Substitutions in a nanobody against a bacterial plasmid stabilization protein

The target was a bacterial plasmid stabilization protein: MARIYWTSEASGQLAELDGRSQQAIRRRVDILADSPYAGVALKRDWEGFRKLSAAPLPWVIIYTVRDPETVIIGYLRHARSRWESR

The starting nanobody, numbered sequentially along its chain, was: QVQLVESGGGLVQAGGSLRLSCAASGIIIKSYFMAWYRQDPGKQRALVARIISPDYNIYDDSVKGRFTISRDNAKNTVHLQMNSLKPEDTAVYYCNAFNPSSEKSYWGQGTQVTVSS

Modelled complex:
Amino acid sequence: MARIYWTSEASGQLAELDGRSQQAIRRRVDILADSPYAGVALKRDWEGFRKLSAAPLPWVIIYTVRDPETVIIGYLRHARSRWESR
Amino acid sequence: QVQLVESGGGLVQAGGSLRLSCAASGIIIKSYFMAWYRQDPGKQRALVARIISPDYNIYDDSVKGRFTISRDNAKNTVHLQMNSLKPEDTAVYYCNAFNPSSEKSYWGQGTQVTVSS
């Protein structure tokens, strides 16, 4: 099983969400302990990062696999953030 | 416009040190995952070091203990301190800024590091 490390950035983002969203995201992240590569690999300029949807919630988990036994949760992104971050 | 400008590369003897710098403009690096990559001729770029957050850095196994990535948010710069250099460290080194919110990434032009035996 891979260990899951939460960066201070990702932890802070999680803590700002309501309790239901926090629980759902934690449950989704826990899948990565057994399946580190379950998320979709980002390509080109985002090499080394993967994204995992927390559907049906509108959240995306941005993470990287340092090695097969270590997963780093780097950022939580709202599914519509591309519209808002413009 | 966003620019990343690397500097500090050059020719150095094995066992020596270099300090690479990446000056950023058009972005605030605090909001980005900053990294250094290297590229050998005919190969894909490979991660050397990445800052994910103030409390977490990732290093390729070949450079652990010898290279240190750091950033100065006030100066909007990222550094790679390269100690105990070996000939196999010879490559073009690139600064990378990845915005996890927008999924946009920016690259510098690269700086050559050559380590002679």

All structures and all effects of sequence changes described here were computed, and none was measured.

Candidate 1. After S105P, the binder showed a large loss in predicted affinity relative to the starting design. S105, in CDR3, had rested against the target's loop residue D45 and hydrogen-bonded to its backbone. Proline has neither a hydroxyl nor a backbone NH to donate, which may have mattered, but the variant could not be placed on the target with confidence.

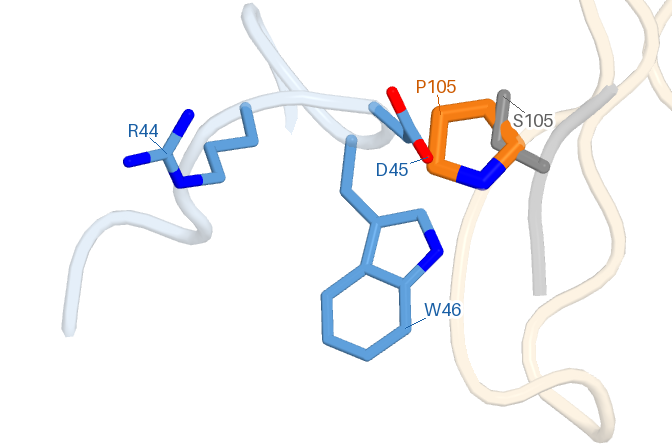
S105P is laid onto the earlier design's pose near target R44, D45 and W46, with the old side chain gray, the new one orange and target residues blue. Only one of the repeated predictions is pictured each time, with dashes for its possible hydrogen bonds; the text follows the consensus of the predictions, so the two can differ.

Candidate 2. With S102T, the computed affinity was neither appreciably raised nor lowered. Neither serine nor threonine at this CDR3 position made a lasting contact with the target, so the extra methyl group presumably had little to gain or disturb. The serine stayed.

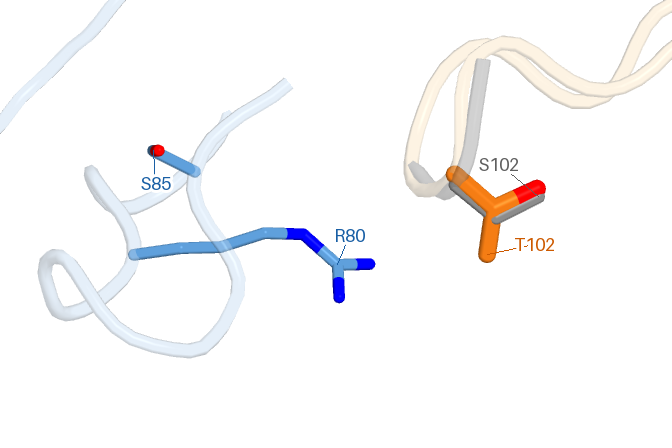
S102T is shown with target R80 and S85.

Candidate 3. I58L, placed in the best design so far, left predicted binding about where it was. In CDR2, isoleucine had lain against the target's strand residue R66, whereas leucine only grazed T64. Elsewhere, binder S105 gained a hydrogen bond to target D45. The small changes may have offset one another, and the substitution was not kept.

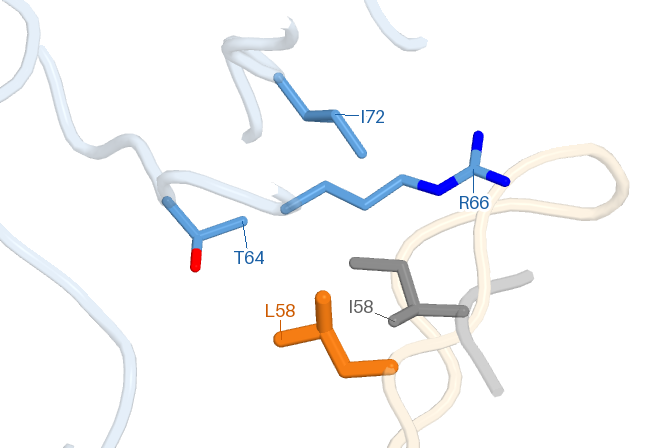
I58L is shown with target T64, R66 and I72.

Candidate 4. R50V likely made the nanobody a much looser binder, according to the prediction. R50, in CDR2, had lain against the target's strand residue F49, and with valine no reliable binding geometry emerged. Arginine offers an aromatic ring a long side chain ending in a flat, charged guanidinium group, which a short, branched residue probably could not replace.

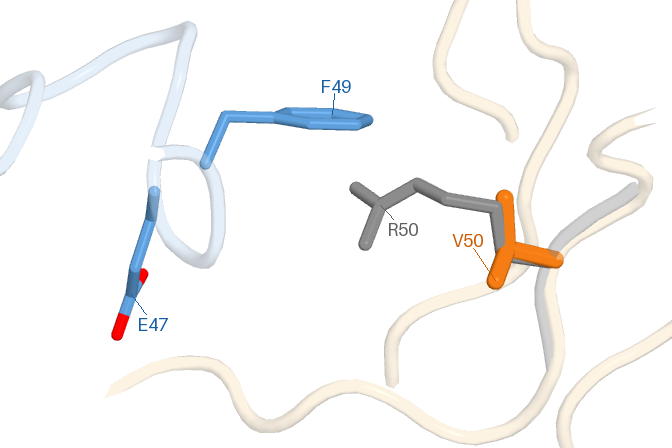
R50V is laid onto the earlier design's pose beside target E47 and F49.

Candidate 5. For P100T, the call was much weaker predicted binding. The CDR3 proline had sat against the target's strand residue Y75, while the threonine variant's placement was uncertain. Proline both fits well against aromatic rings and restricts the backbone, so the substitution may have cost a contact and the loop's shape together.

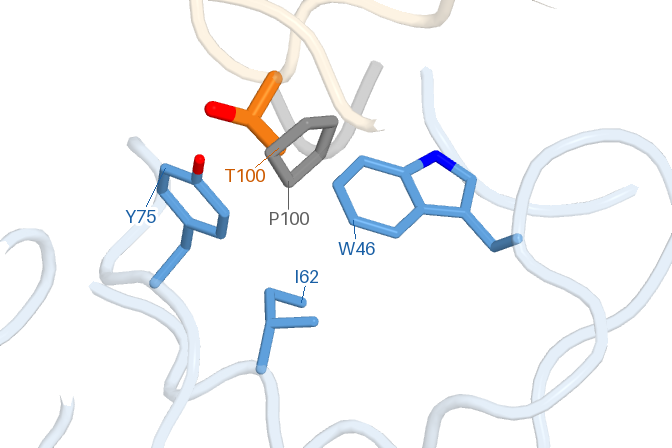
P100T is shown with target W46, I62 and Y75.

Candidate 6. After S105M, modelled affinity fell far below that of the best design so far, and no dependable complex was found. Methionine, unlike proline, retains the backbone NH, yet it fared badly too. Both removed the hydroxyl, which suggested that a small hydrogen-bonding side chain was what suited the spot beside target D45.

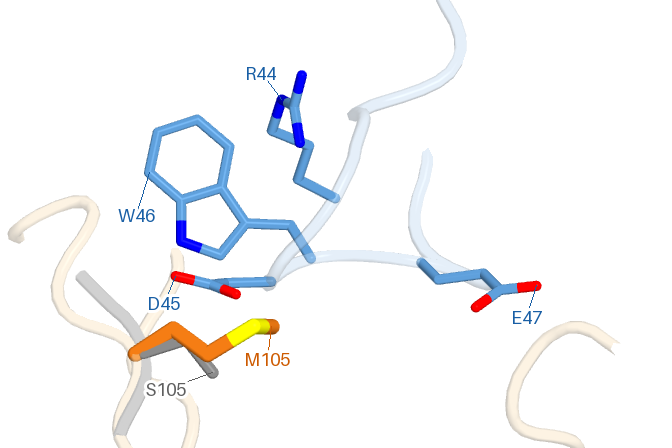
S105M is laid onto the earlier design's pose near target R44, D45, W46 and E47.

Candidate 7. With Y56F, predicted affinity was greatly raised. The CDR2 tyrosine had hydrogen-bonded to target R66 and leaned on I72. Phenylalanine gave up that bond, kept I72 and reached the target's Y5, and the whole binder shifted. Framework Y37 gained a hydrogen bond to the backbone of target R44, binder R50 gained one to the backbone of D45, and framework L47 settled against target E47. Binder F33 left target G74, binder F98 left F49, and binder D55 lost its bond to S8. Removing the hydroxyl seemed to let the ring settle on a hydrophobic patch while the nanobody engaged the target's R44 to G48 loop more closely. Y56F was carried forward.

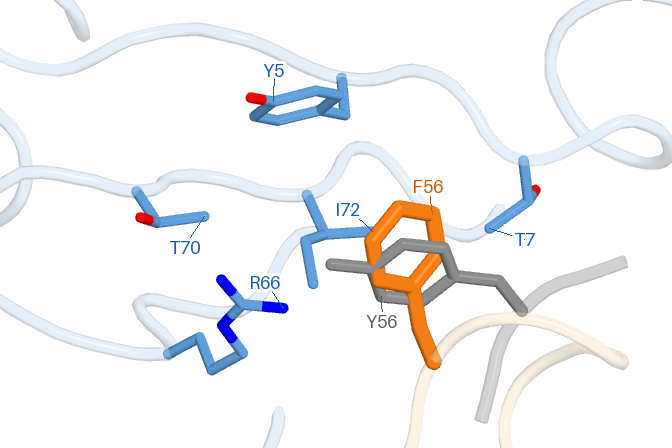
Y56F is shown with target Y5, T7, R66, T70 and I72.

Candidate 8. R50M, placed in the Y56F design, shifted predicted binding very unfavorably. Here R50 hydrogen-bonded to the backbone of target D45 and E47 as well as lying on F49. Methionine offers much of arginine's reach, but no charge or side-chain donor, and the variant had no well-defined position on the target. Length and hydrophobic surface were apparently not enough.

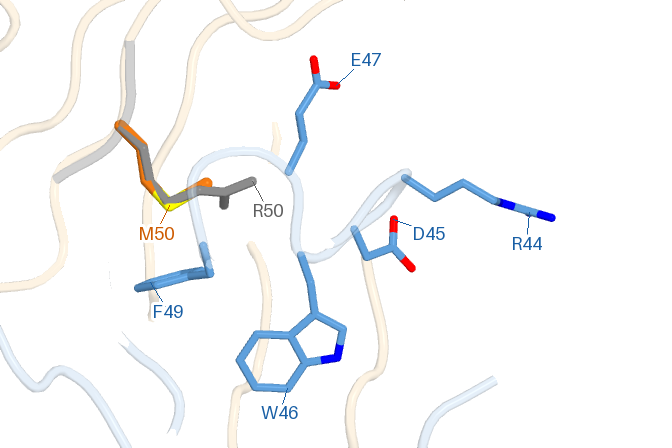
R50M is laid onto the earlier design's pose near target R44, D45, W46, E47 and F49.

Candidate 9. S53R was expected to make a much looser binder than the best design so far. The CDR2 serine had fitted against the target's loop residue T7, whereas arginine merely brushed T7 and I72. Binder R50, I52 and F56 also lost their packing on target F49, I72 and Y5, respectively. The long side chain probably unsettled the fit of CDR2 as a whole.

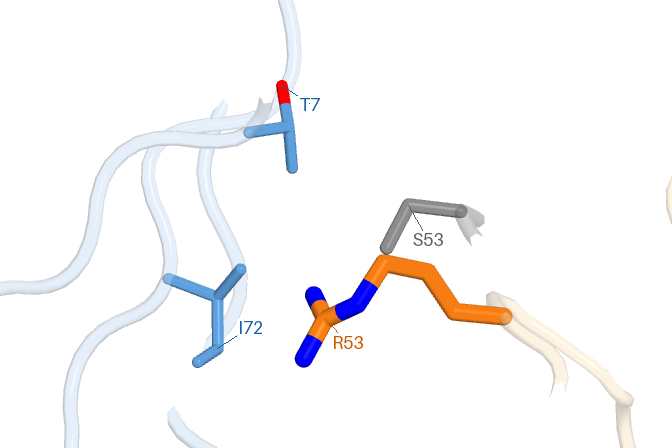
S53R is shown with target T7 and I72.

Candidate 10. For E103P, the prediction was sharply weakened binding. This CDR3 glutamate had hydrogen-bonded to target W46, nestled against W46 and R77, and formed a salt bridge with R77. The proline variant could not be positioned reliably. Loss of the carboxylate was a plausible cause, although proline might also have distorted the loop.

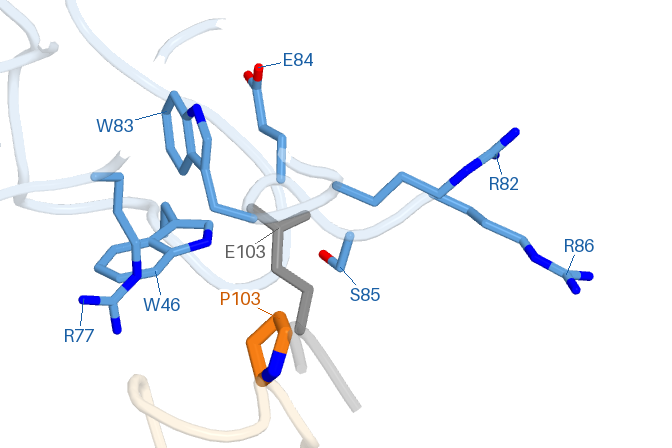
E103P is shown with target W46, R77 and R82 to R86.

Candidate 11. After F33Y, predicted affinity was roughly level with the best design so far. The CDR1 phenylalanine had touched target F49 and Y75. Tyrosine kept F49 and exchanged the Y75 contact for a hydrogen bond to the backbone of G74. This looked like an even trade, and F33 was retained.

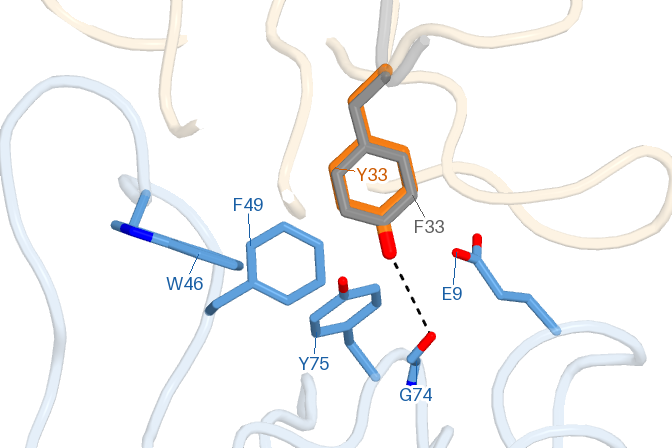
F33Y is shown with target E9, W46, F49, G74 and Y75.

Candidate 12. With R50K, modelled affinity was greatly lowered. Lysine preserved the positive charge and the hydrogen bonds to the backbone of target D45 and E47, but no longer lay against F49. Binder E103 also lost its hydrogen bond and packing with target W46. Taken with valine and methionine, this suggested that the site needed arginine's ability to bond to the loop and cover the aromatic ring at once.

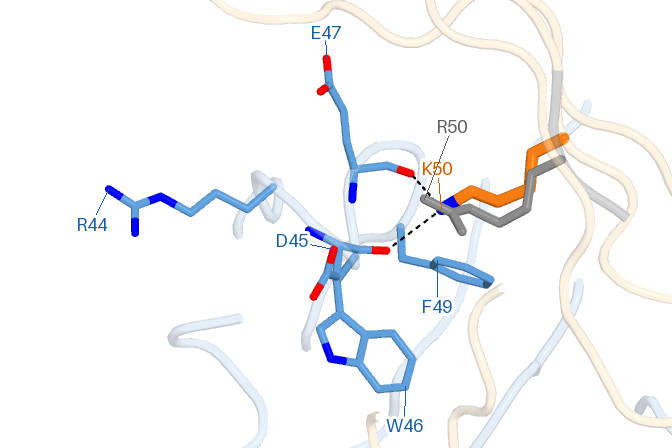
R50K is shown with target R44, D45, W46, E47 and F49.

Candidate 13. I52W shifted computed binding unfavorably relative to the best design so far. Isoleucine in CDR2 had fitted against target F49 and I72, but tryptophan lay on E9 and Y75 instead. Binder F56 moved from target Y5 to F49, binder F33 reached W46, and binder D55 replaced S53 against T7. Framework Y37 lost its bond to the backbone of target R44. The indole was probably too large for the original niche, and the rearranged contacts did not appear to compensate.

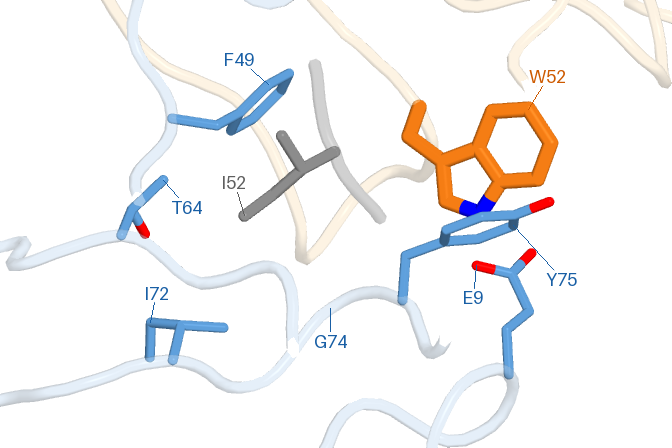
I52W is shown with target E9, F49, T64, I72, G74 and Y75.

Candidate 14. E103I likely gave a far looser binder, as modelled. Isoleucine abandoned target W46 and R77 and lay against W83 and S85 near the C terminus. Binder S101 gained a hydrogen bond to target Y75, while binder I58 came off F49. Since isoleucine does not constrain the backbone as proline does, the two results together pointed to the glutamate's salt bridge and hydrogen bonding as the important loss.

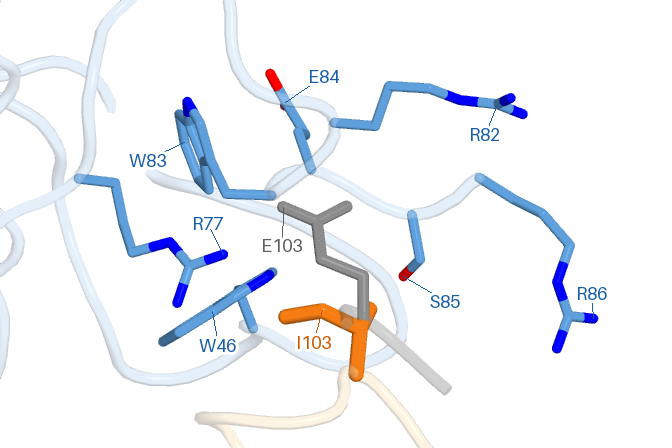
E103I is shown with target W46, R77 and R82 to R86.

Candidate 15. For P100L, the call was a steep drop in predicted binding. In the best design so far, the proline touched target W46 and Y75, and its backbone hydrogen-bonded to R77. Leucine yielded no trustworthy arrangement of the complex. With both a polar and a hydrophobic replacement faring badly, proline's compact, rigid ring seemed to be the feature that counted.

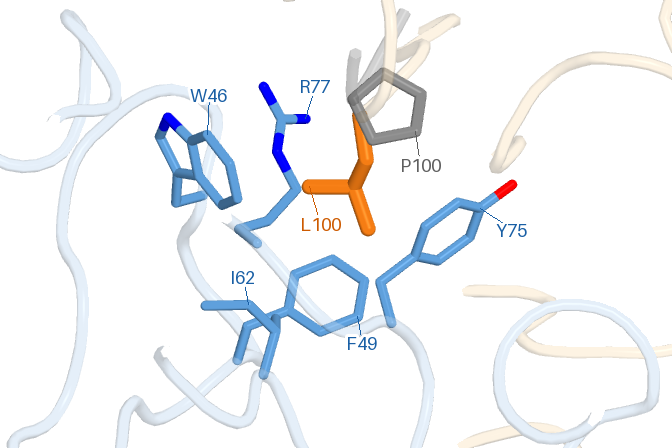
P100L is shown with target W46, F49, I62, Y75 and R77.

Candidate 16. After S101A, expected affinity remained about the same. The CDR3 serine had only skimmed target Y75 and R77, and alanine hydrogen-bonded to R77 through its own backbone. The hydroxyl seemed dispensable, but removing it brought no clear benefit, so S101 stayed.

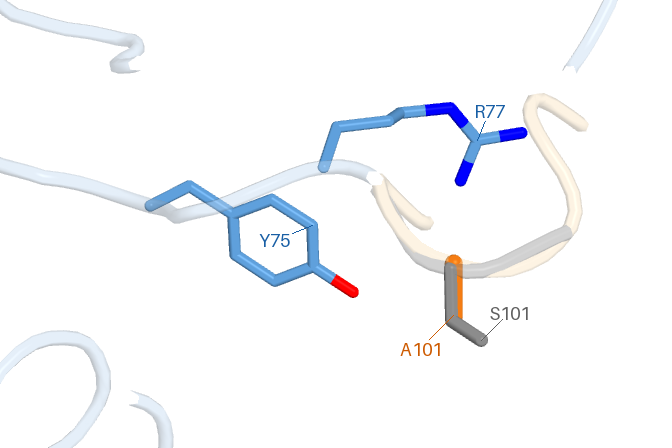
S101A is shown with target Y75 and R77.

Candidate 17. With F98L, predicted affinity was raised over the best design so far. The CDR3 phenylalanine had pressed on target D45 and W46, and leucine kept only W46. Framework Y37 gained a hydrogen bond to the backbone of target D45 and packing on E47. Binder I52 exchanged target I72 for T64, binder I58 left F49, and binder P100 left W46. The smaller side chain may have let the target's loop sit closer to the framework. F98L was kept.

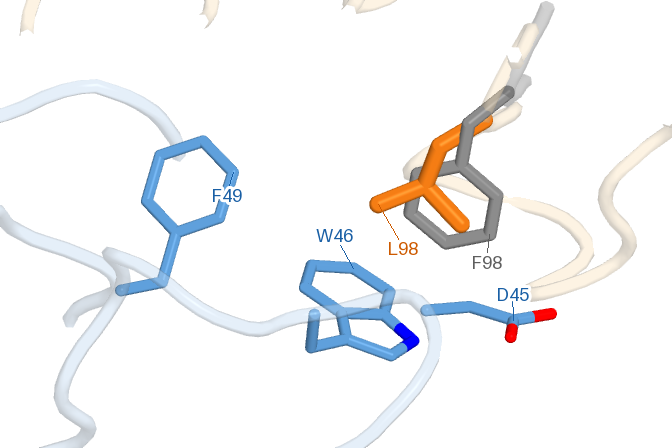
F98L is shown with target D45, W46 and F49.

The best design overall was Y56F/F98L, predicted to bind far better than the start, although its modelled interface was only moderately certain. Its sequence was: QVQLVESGGGLVQAGGSLRLSCAASGIIIKSYFMAWYRQDPGKQRALVARIISPDFNIYDDSVKGRFTISRDNAKNTVHLQMNSLKPEDTAVYYCNALNPSSEKSYWGQGTQVTVSS

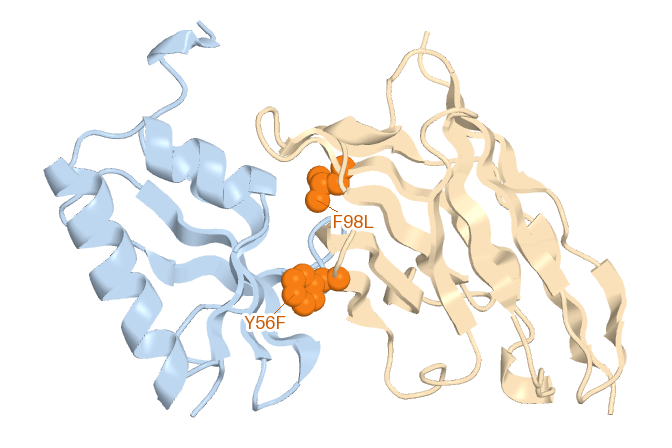
The whole final complex is shown with the target pale blue, the binder pale orange and the side chains that differ from the start as orange spheres.

The predictions favor a binder that grips the target's R44 to G48 loop while covering the neighboring strands. Arginine at binder position 50 bonded to the loop's backbone and lay on target F49, and even lysine was no substitute. Framework Y37, L47 and W107 also met this loop, though they were never varied. In CDR3, the predictions favor glutamate at 103 for target R77 and W46, proline at 100 against Y75, serine at 105 for D45, and leucine over phenylalanine at 98 beside W46. In CDR2, they favor phenylalanine over tyrosine at 56 for the patch around target Y5 and I72, a medium aliphatic residue at 52, and a small one at 53 beside T7.

Conservative changes at binder positions 33, 58, 101 and 102 made little predicted difference. The changes to avoid, on this evidence, are added bulk at 52 or 53, replacement of R50 or P100, and loss of the polar groups at 103 and 105.